A lone histidine sits among leucines, valines and polar side chains at this mostly helical site on FlgN, a Brevibacillus protein. The sequence used here may cover just one domain.

Target: MAHVNELFAVLDNLTELHQALYTLAMEKREVLVKNDMQQLTDLVKKEQQLLKAVQRTELLRKDMTNTIFNEKGVAVTDGTLQDVIRLCTDVEMKNQLAQRREELLRVIGKLKEENEQNQQLLEYSLDFVNMSLDLFTDRPEEDFIYKNPVNQQLHSSTNRSIFNHKA

Starting minibinder: MSRRERERERERRRRAIRELARLIEELEERGADPELIEFARAILRSFWNGMIYYDDTDDYWRI

Predicted complex (target, then binder):
């Protein structure tokens, strides 16, 4: 009984977090259209915070689902909320779980659609950065070895650079 | 969305992340405008957030 009430609260929190991510995804669309560097930086930080909260809350949901299965003596690993609904014999609790599941899936669907649209805009923003780099590379470089990515192996310094510049 | 369509979207994000990582390194080596570098990092973070939390966590739409 108490575990089901906690599950209701966790599902409501997941829905609220996804609604916030959906609102942020709509704001991101405008920011990407404008190529607003400062607003994108601030928005992405907030997005990351919300995603971390989703991850933590989803871990709680999974743990509560597993606890319910253990109480019922069902050996299911990684069971879903739909599995919990199928095992629930109390009609009112079953209906409340199903209602929350349906609402969460609805918000997830809206967020996924916005994320797919923003994906194309992110690629255009990348094109803008590439074009800006071409303007900078018209100047002579001071370079003693040939190459350009002199040291070649690629990408490990990229991860380090990304994190080094995050304030 | 079909499974194949989700996989193609993941690959597009992975390619964009790799390209952007190389671009950021080149911008830094050439001494590009710090604001441009920070913008490129924000774009990279946005692709990464999509890859890590939206695409790689398929479990959460298996609710």
């Amino acid at each position: 009984m108490a575990h089901v009430n906690e599950l209701f609260a966790v599902l409501d929190n997941l829905t609220e977090l996804h609604q916030a991510l959906y609102t942020l995804a709509m704001e991101k669309r405008e920011v990407l259209v404008k190529n607003d560097m400062q607003q994108l930086t601030d928005l992405v930080k907030k997005e990351q915070q919300l995603l971390k909260a989703v991850q933590r809350t989803e871990l709680l949901r999974k743990d509560m689902t597993n606890t319910i299965f253990n109480e019922k003596g069902v050996a299911v690993t990684d069971g879903t909320l739909q599995d919990v609904i199928r095992l629930c014999t109390d009609v009112e609790m079953k209906n409340q779980l199903a209602q929350r599941r349906e609402e969460l899936l609805r918000v997830i669907g809206k967020l996924k659609e916005e994320n797919e649209q923003n994906q194309q805009l992110l690629e255009y923003s990348l094109d803008f950065v590439n074009m800006s780099l071409d303007l900078f590379t018209d100047r002579p470089e001071e370079d003693f070895i040939y190459k350009n990515p002199v040291n070649q192996q690629l990408h490990s310094s990229t991860n380090r650079s990304i994190f080094n510049h995050k304030a | 969305m079909s499974r194949r369509e989700r996989e193609r979207e993941r690959e597009r994000r992975r390619r964009a992340i790799r390209e952007l990582a190389r671009l950021i390194e080149e911008l830094e080596e050439r001494g590009a405008d710090p604001e441009l570098i920070e913008f490129a990092r924000a774009i990279l973070r946005s692709f990464w957030n999509g890859m890590i939390y939206y695409d790689d966590t398929d479990d959460y739409w298996r609710i």

Every structure and binding outcome here is computed rather than measured. Mutations are always in the binder, and each mutant is compared with the reference, the best design so far.

## Leu23Ile

Problem: Does Leu23Ile affect how the binder binds FlgN?

Solution: It seems to: predicted binding improves. On the first helix, Leu23 touches target Val129, Asn130 and Leu133, while isoleucine keeps only Leu133. The gain has no obvious local explanation, though binder Thr57 and Trp61 pick up distant contacts. This mutant becomes the reference.

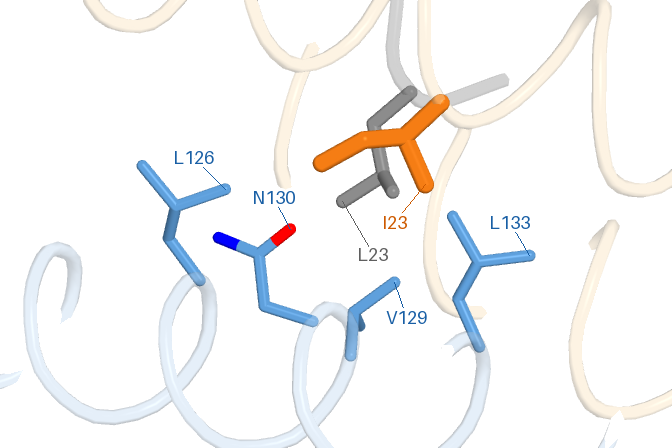
Leu23Ile near target Val129, Asn130 and Leu133, with the old side chain gray, the new one orange and the target's residues blue. Dashes in these pictures mark polar contacts in a single prediction; a bond that most other predictions lack is treated as absent in the text.

## Ala42Val+Thr57Glu+Arg62Glu

Problem: Can Ala42Val+Thr57Glu+Arg62Glu out-bind the reference?

Solution: No, it is predicted to fall short. On the second helix, Val42 meets the same target Leu40 and Thr41 as alanine. Glu57 loses threonine's contact with target Lys112 despite its complementary charge, and Glu62 in the tail gives up a glancing touch on target Thr80. The cost can't be assigned to one mutation.

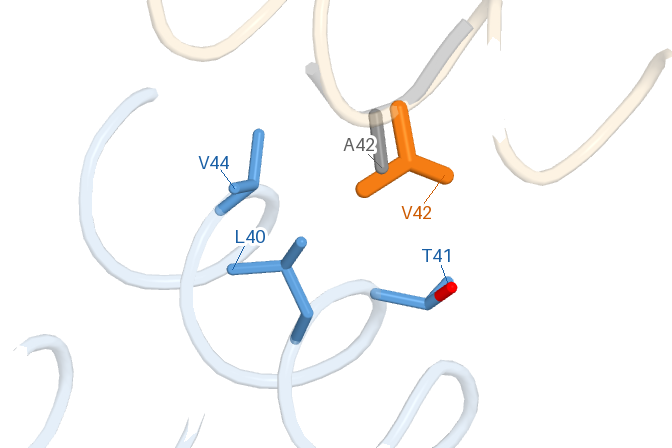
Ala42Val beside target Leu40, Thr41 and Val44.

## Leu36Ile

Problem: Will Leu36Ile let the binder engage the target more strongly?

Solution: No, less strongly, the prediction says. Early in the second helix, leucine rests against target Ser132, whereas isoleucine only grazes target Met37. Branching closer to the backbone probably gives the wrong shape for this spot.

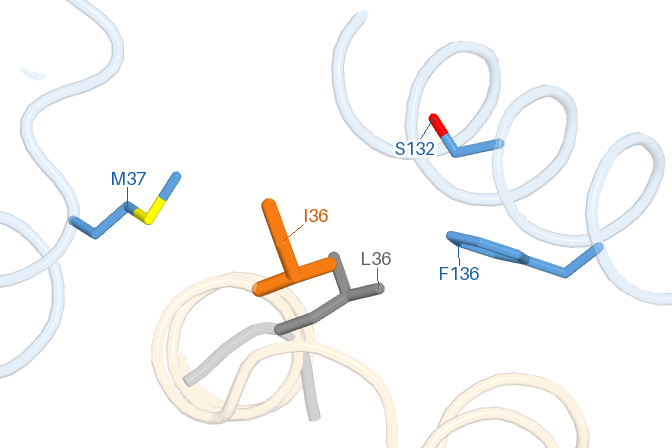
Leu36Ile with target Met37, Ser132 and Phe136.

## Ile23Leu+Ser46Ala

Problem: Does Ile23Leu+Ser46Ala damage the interface?

Solution: Yes, predicted binding suffers. Position 23 still meets target Leu133. Midway along the second helix, Ala46 keeps target Leu122 but lacks serine's hydrogen bond to target Lys28. Undoing the earlier gain at 23 could account for the drop, so alanine's own effect is unclear.

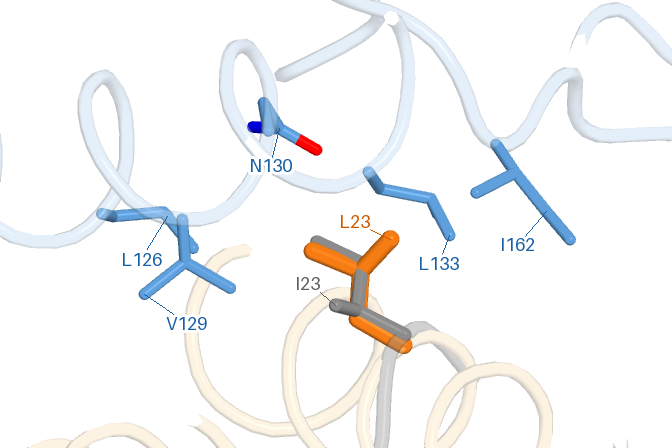
Ile23Leu near target Leu126 and Leu133, with the old binder overlaid on the new pose.

## Arg45Ile

Problem: What does Arg45Ile do to the interaction?

Solution: Nothing notable; the modelled interaction holds. Arginine lies against target Val44, and isoleucine touches both Val44 and Gln48. This second-helix position apparently needs no positive charge. A tie leaves the reference unchanged.

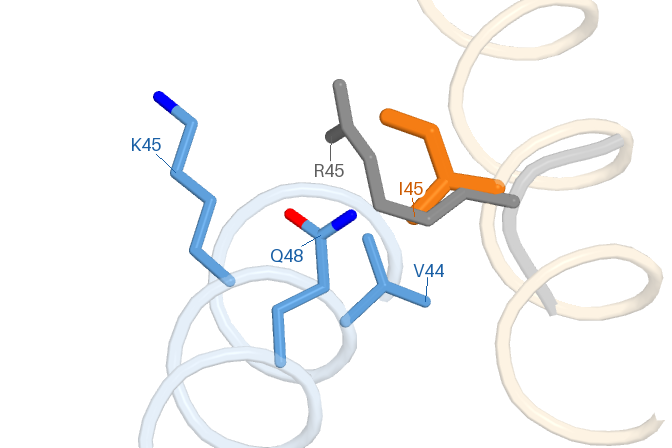
Arg45Ile beside target Val44, Lys45 and Gln48.

## Ser46Val

Problem: Does Ser46Val change binding?

Solution: It seems to: predicted binding weakens. Valine trades the hydrogen bond to target Lys28 for packing against Lys28 and Val44, and keeps Leu122. Binder neighbours Ala42 and Phe47 each lose a contact, suggesting that a branched side chain crowds this spot.

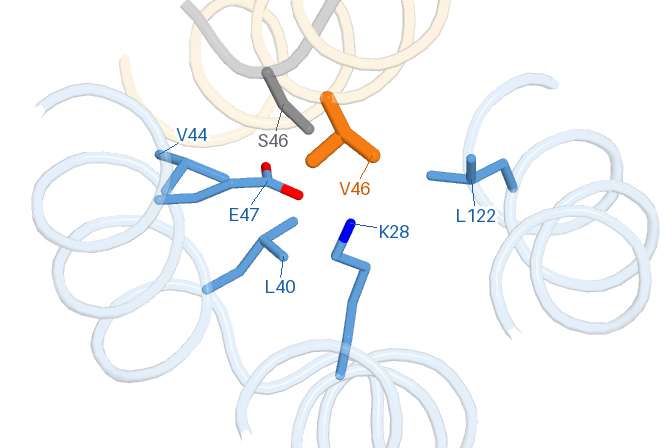
Ser46Val among target Lys28, Val44 and Leu122.

## Leu36Lys+Ala40Arg

Problem: Can Leu36Lys+Ala40Arg bind better than the reference?

Solution: No, it falls short in the prediction. Lys36 leaves target Ser132 and just brushes Asp138. Arg40 keeps alanine's contact with target Val129, adding a hydrogen bond to its backbone and a salt bridge to target Asp134. But the pose shifts, and binder Ile23 loses target Leu133. Long charged side chains may disrupt more packing here than their new bonds repay.

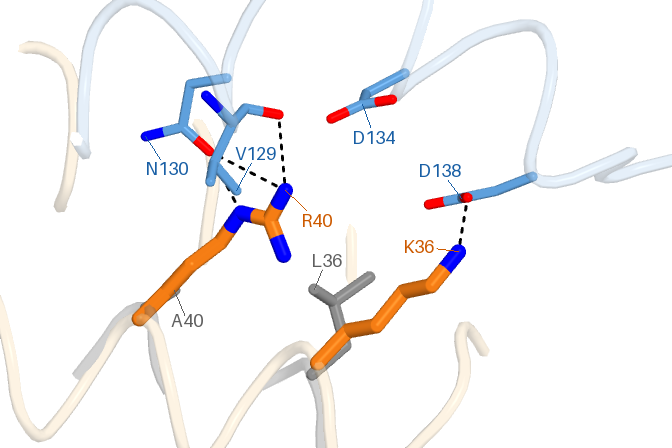
Leu36Lys+Ala40Arg near target Val129, Asp134 and Asp138, with the old binder overlaid on the new pose.

## Glu26Asp+Arg30Met+Leu36Ile

Problem: Will Glu26Asp+Arg30Met+Leu36Ile strengthen the binder's hold?

Solution: No, a weaker hold is expected. Late in the first helix, the shorter Asp26 almost loses target Leu133, while Met30 adds Leu133 and Phe136 to arginine's contact with target Thr137. Ile36 has no stable partner and, given its result alone, is the likeliest liability.

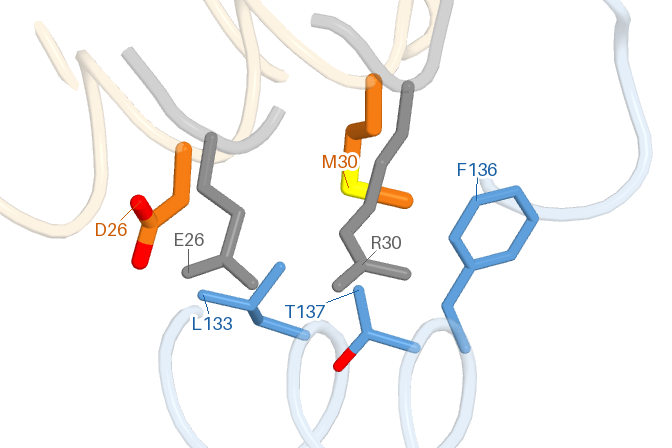
Arg30Met and Glu26Asp facing target Leu133, Phe136 and Thr137.

## Ile63Lys

Problem: Does Ile63Lys harm the interface?

Solution: No, computed binding holds. The terminal isoleucine packs against target Leu81 and Arg101, with backbone hydrogen bonds to both and to Gln82. Lysine instead settles against target Thr80 and hydrogen-bonds there through the backbone. The tail seems able to rest in more than one place.

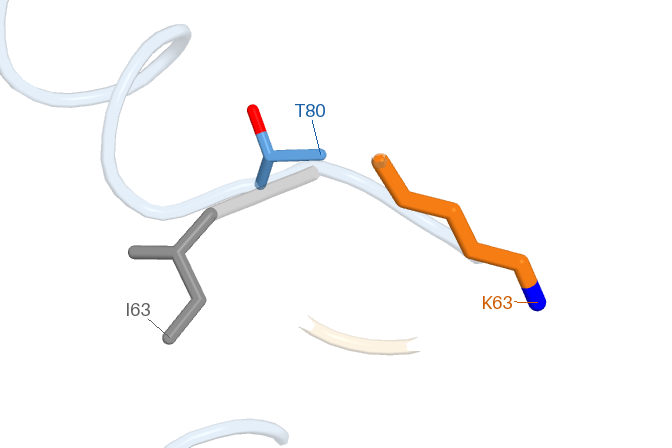
Ile63Lys at target Thr80, with the old binder overlaid on the new pose.

## Glu29Arg+Arg30Val+Thr57Ser

Problem: What does Glu29Arg+Arg30Val+Thr57Ser do to the interaction?

Solution: It tightens the predicted interaction. Position 29 has no lasting target contact either way, and Ser57 gives up target Lys112. Position 30 moves from target Thr137 to Phe136, an aromatic ring that plausibly suits nonpolar valine, though no mutant isolates this. All three mutations enter the reference.

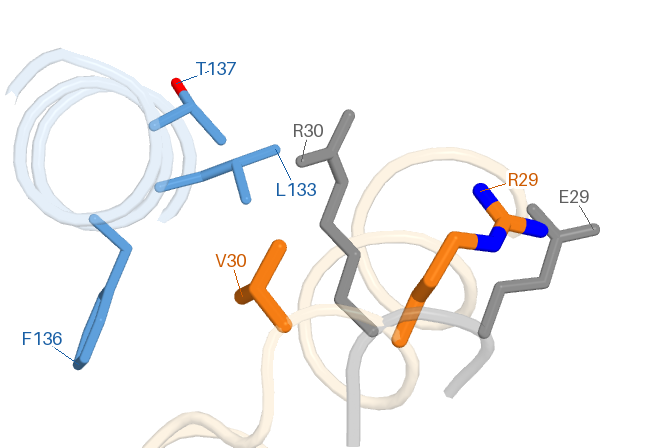
Arg30Val and Glu29Arg near target Leu133, Phe136 and Thr137.

## Glu35Arg

Problem: Does Glu35Arg affect binding?

Solution: It doesn't appear to: the prediction is about level. Near the start of the second helix, glutamate skims target Met37 and arginine packs against it. With an uncharged partner, the sign of the charge may matter little.

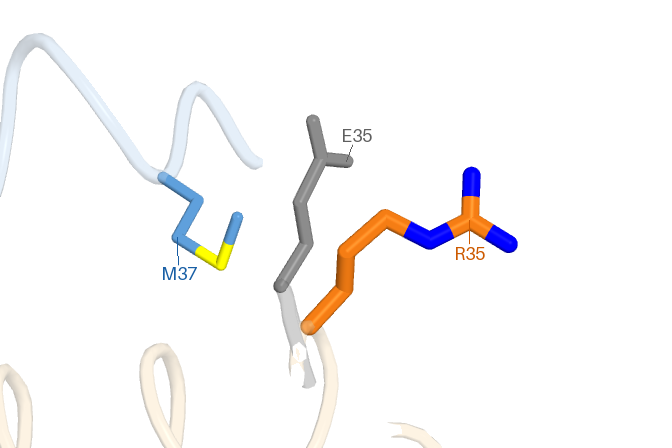
Glu35Arg beside target Met37.

## Ala32Leu+Ile63Ala

Problem: Can Ala32Leu+Ile63Ala out-bind the reference?

Solution: No, it is predicted to fall far short. In the loop between the helices, Leu32 touches target Phe136 as alanine does, but binder Val30 loses that ring. Ala63 exchanges target Leu81 and Leu104 for Leu105, while still making backbone hydrogen bonds. Loop crowding or lost tail packing could each contribute.

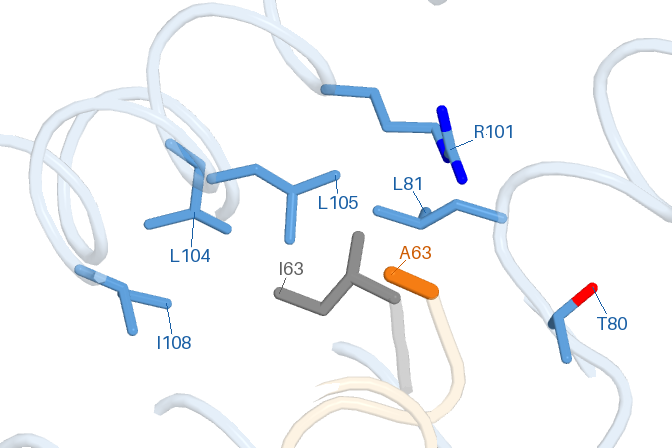
Ile63Ala among target Leu81, Arg101, Leu104 and Leu105.

## Ser46Ala+Asp56Ile

Problem: Will Ser46Ala+Asp56Ile let the binder engage more strongly?

Solution: Yes, more strongly, according to the prediction. Ala46 again keeps target Leu122 and forfeits the bond to Lys28, which is evidently dispensable here. Late in the second helix, Asp56 has no steady partner, whereas isoleucine reaches target Val54 and Gln55. That added nonpolar packing is a plausible benefit, although untested alone. Both mutations join the reference.

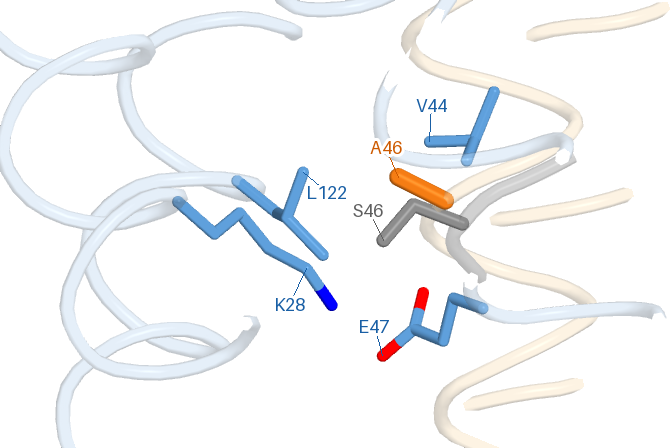
Ser46Ala with target Lys28, Val44, Glu47 and Leu122.

## Arg13Gln+Tyr60Asp

Problem: Does Arg13Gln+Tyr60Asp damage the interface?

Solution: No, binding is expected to hold. On the first helix, Gln13 hydrogen-bonds to target Gln119, which arginine only leans on. At the end of the second, Asp60 swaps tyrosine's contacts with target Glu58 and Arg61 for Ile108. Binder Tyr53 loses target His18 and Leu51, so gains and losses may cancel.

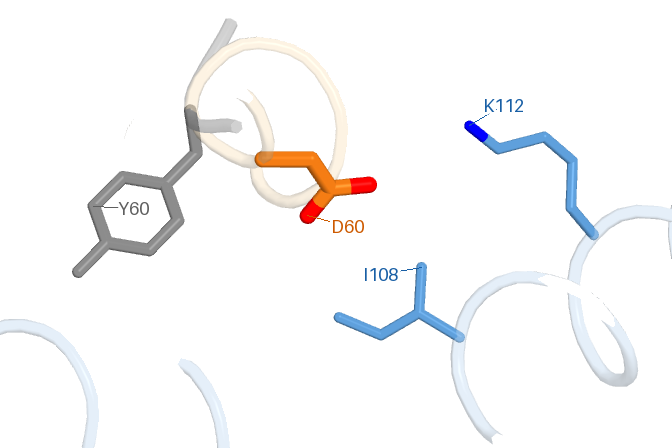
Tyr60Asp near target Ile108 and Lys112, with the old binder overlaid on the new pose.

## Ala32Leu+Tyr53Phe

Problem: What does Ala32Leu+Tyr53Phe do to the interaction?

Solution: It loosens the modelled interaction greatly. Leu32 still touches target Phe136. On the second helix, Phe53 keeps target Leu51 and Leu111 and adds Lys112, but loses tyrosine's packing and hydrogen bond with His18. The previous mutant loses that bond and ties, so suspicion falls on Ala32Leu, shared by both large drops but never isolated.

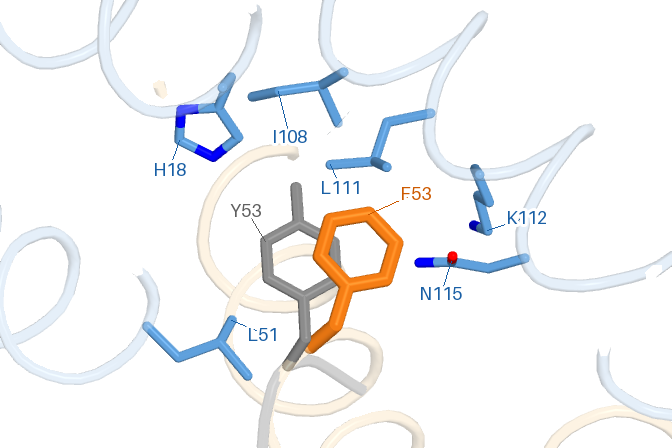
Tyr53Phe among target His18, Leu51, Leu111 and Lys112.

## Leu27Tyr+Phe39Tyr+Trp61Arg

Problem: Does Leu27Tyr+Phe39Tyr+Trp61Arg affect binding?

Solution: Apparently not: the prediction is a tie. Tyr27 keeps target Leu133, reaches Val129 and hydrogen-bonds to its backbone. Tyr39 retains phenylalanine's nest of target Asn35, Met37, Leu40 and Phe128, adding a hydrogen bond to Asn35. Arg61 loses tryptophan's contact with target Ile108, perhaps offsetting those additions.

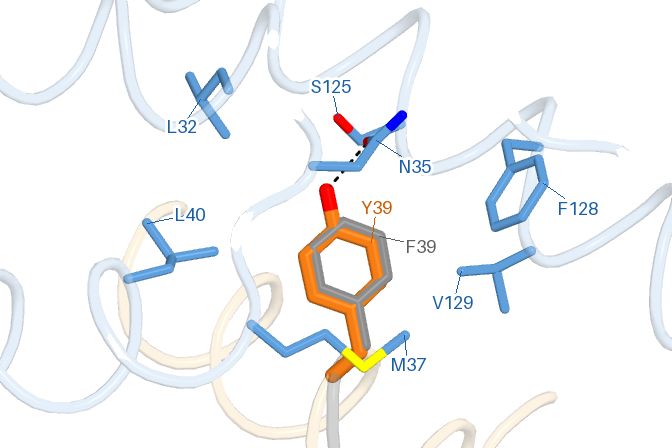
Phe39Tyr among target Asn35, Met37, Leu40 and Phe128.

## What FlgN wants

The best design is Leu23Ile+Glu29Arg+Arg30Val+Ser46Ala+Asp56Ile+Thr57Ser. It is predicted to bind far better than the starting design, with a confidently modelled interface.

Final sequence: MSRRERERERERRRRAIRELARIIEELERVGADPELIEFARAILRAFWNGMIYYDISDDYWRI

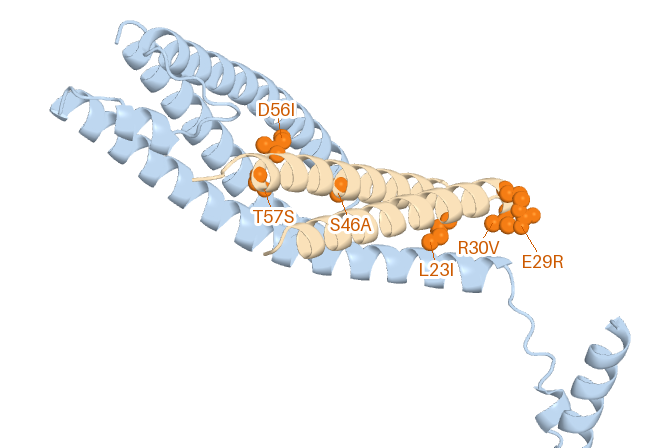
The final complex, with the target pale blue, the binder pale orange and side chains that differ from the start as orange spheres.

The predictions favor well-fitted nonpolar side chains along the target helix from Leu122 to Phe136: isoleucine at binder position 23, leucine at 36 and small alanines at 32, 40 and 46. Binder Leu20, Ile43 and Phe47 also line this helix but are untested. Elsewhere, the favored design has an aromatic ring at 39 against target Phe128, tyrosine at 53 beside target His18 and isoleucine at 56 on target Val54. Support for Val30 and Ile56 comes only from combined mutations.

Binder positions 35 and 45 tolerate a change of charge, and 63 accepts lysine. The predictions argue against isoleucine at 36 and valine at 46 and, less directly, against leucine at 32 or long charged side chains at 36 and 40. On this surface, they seem to favor shape fit over extra hydrogen bonds and salt bridges.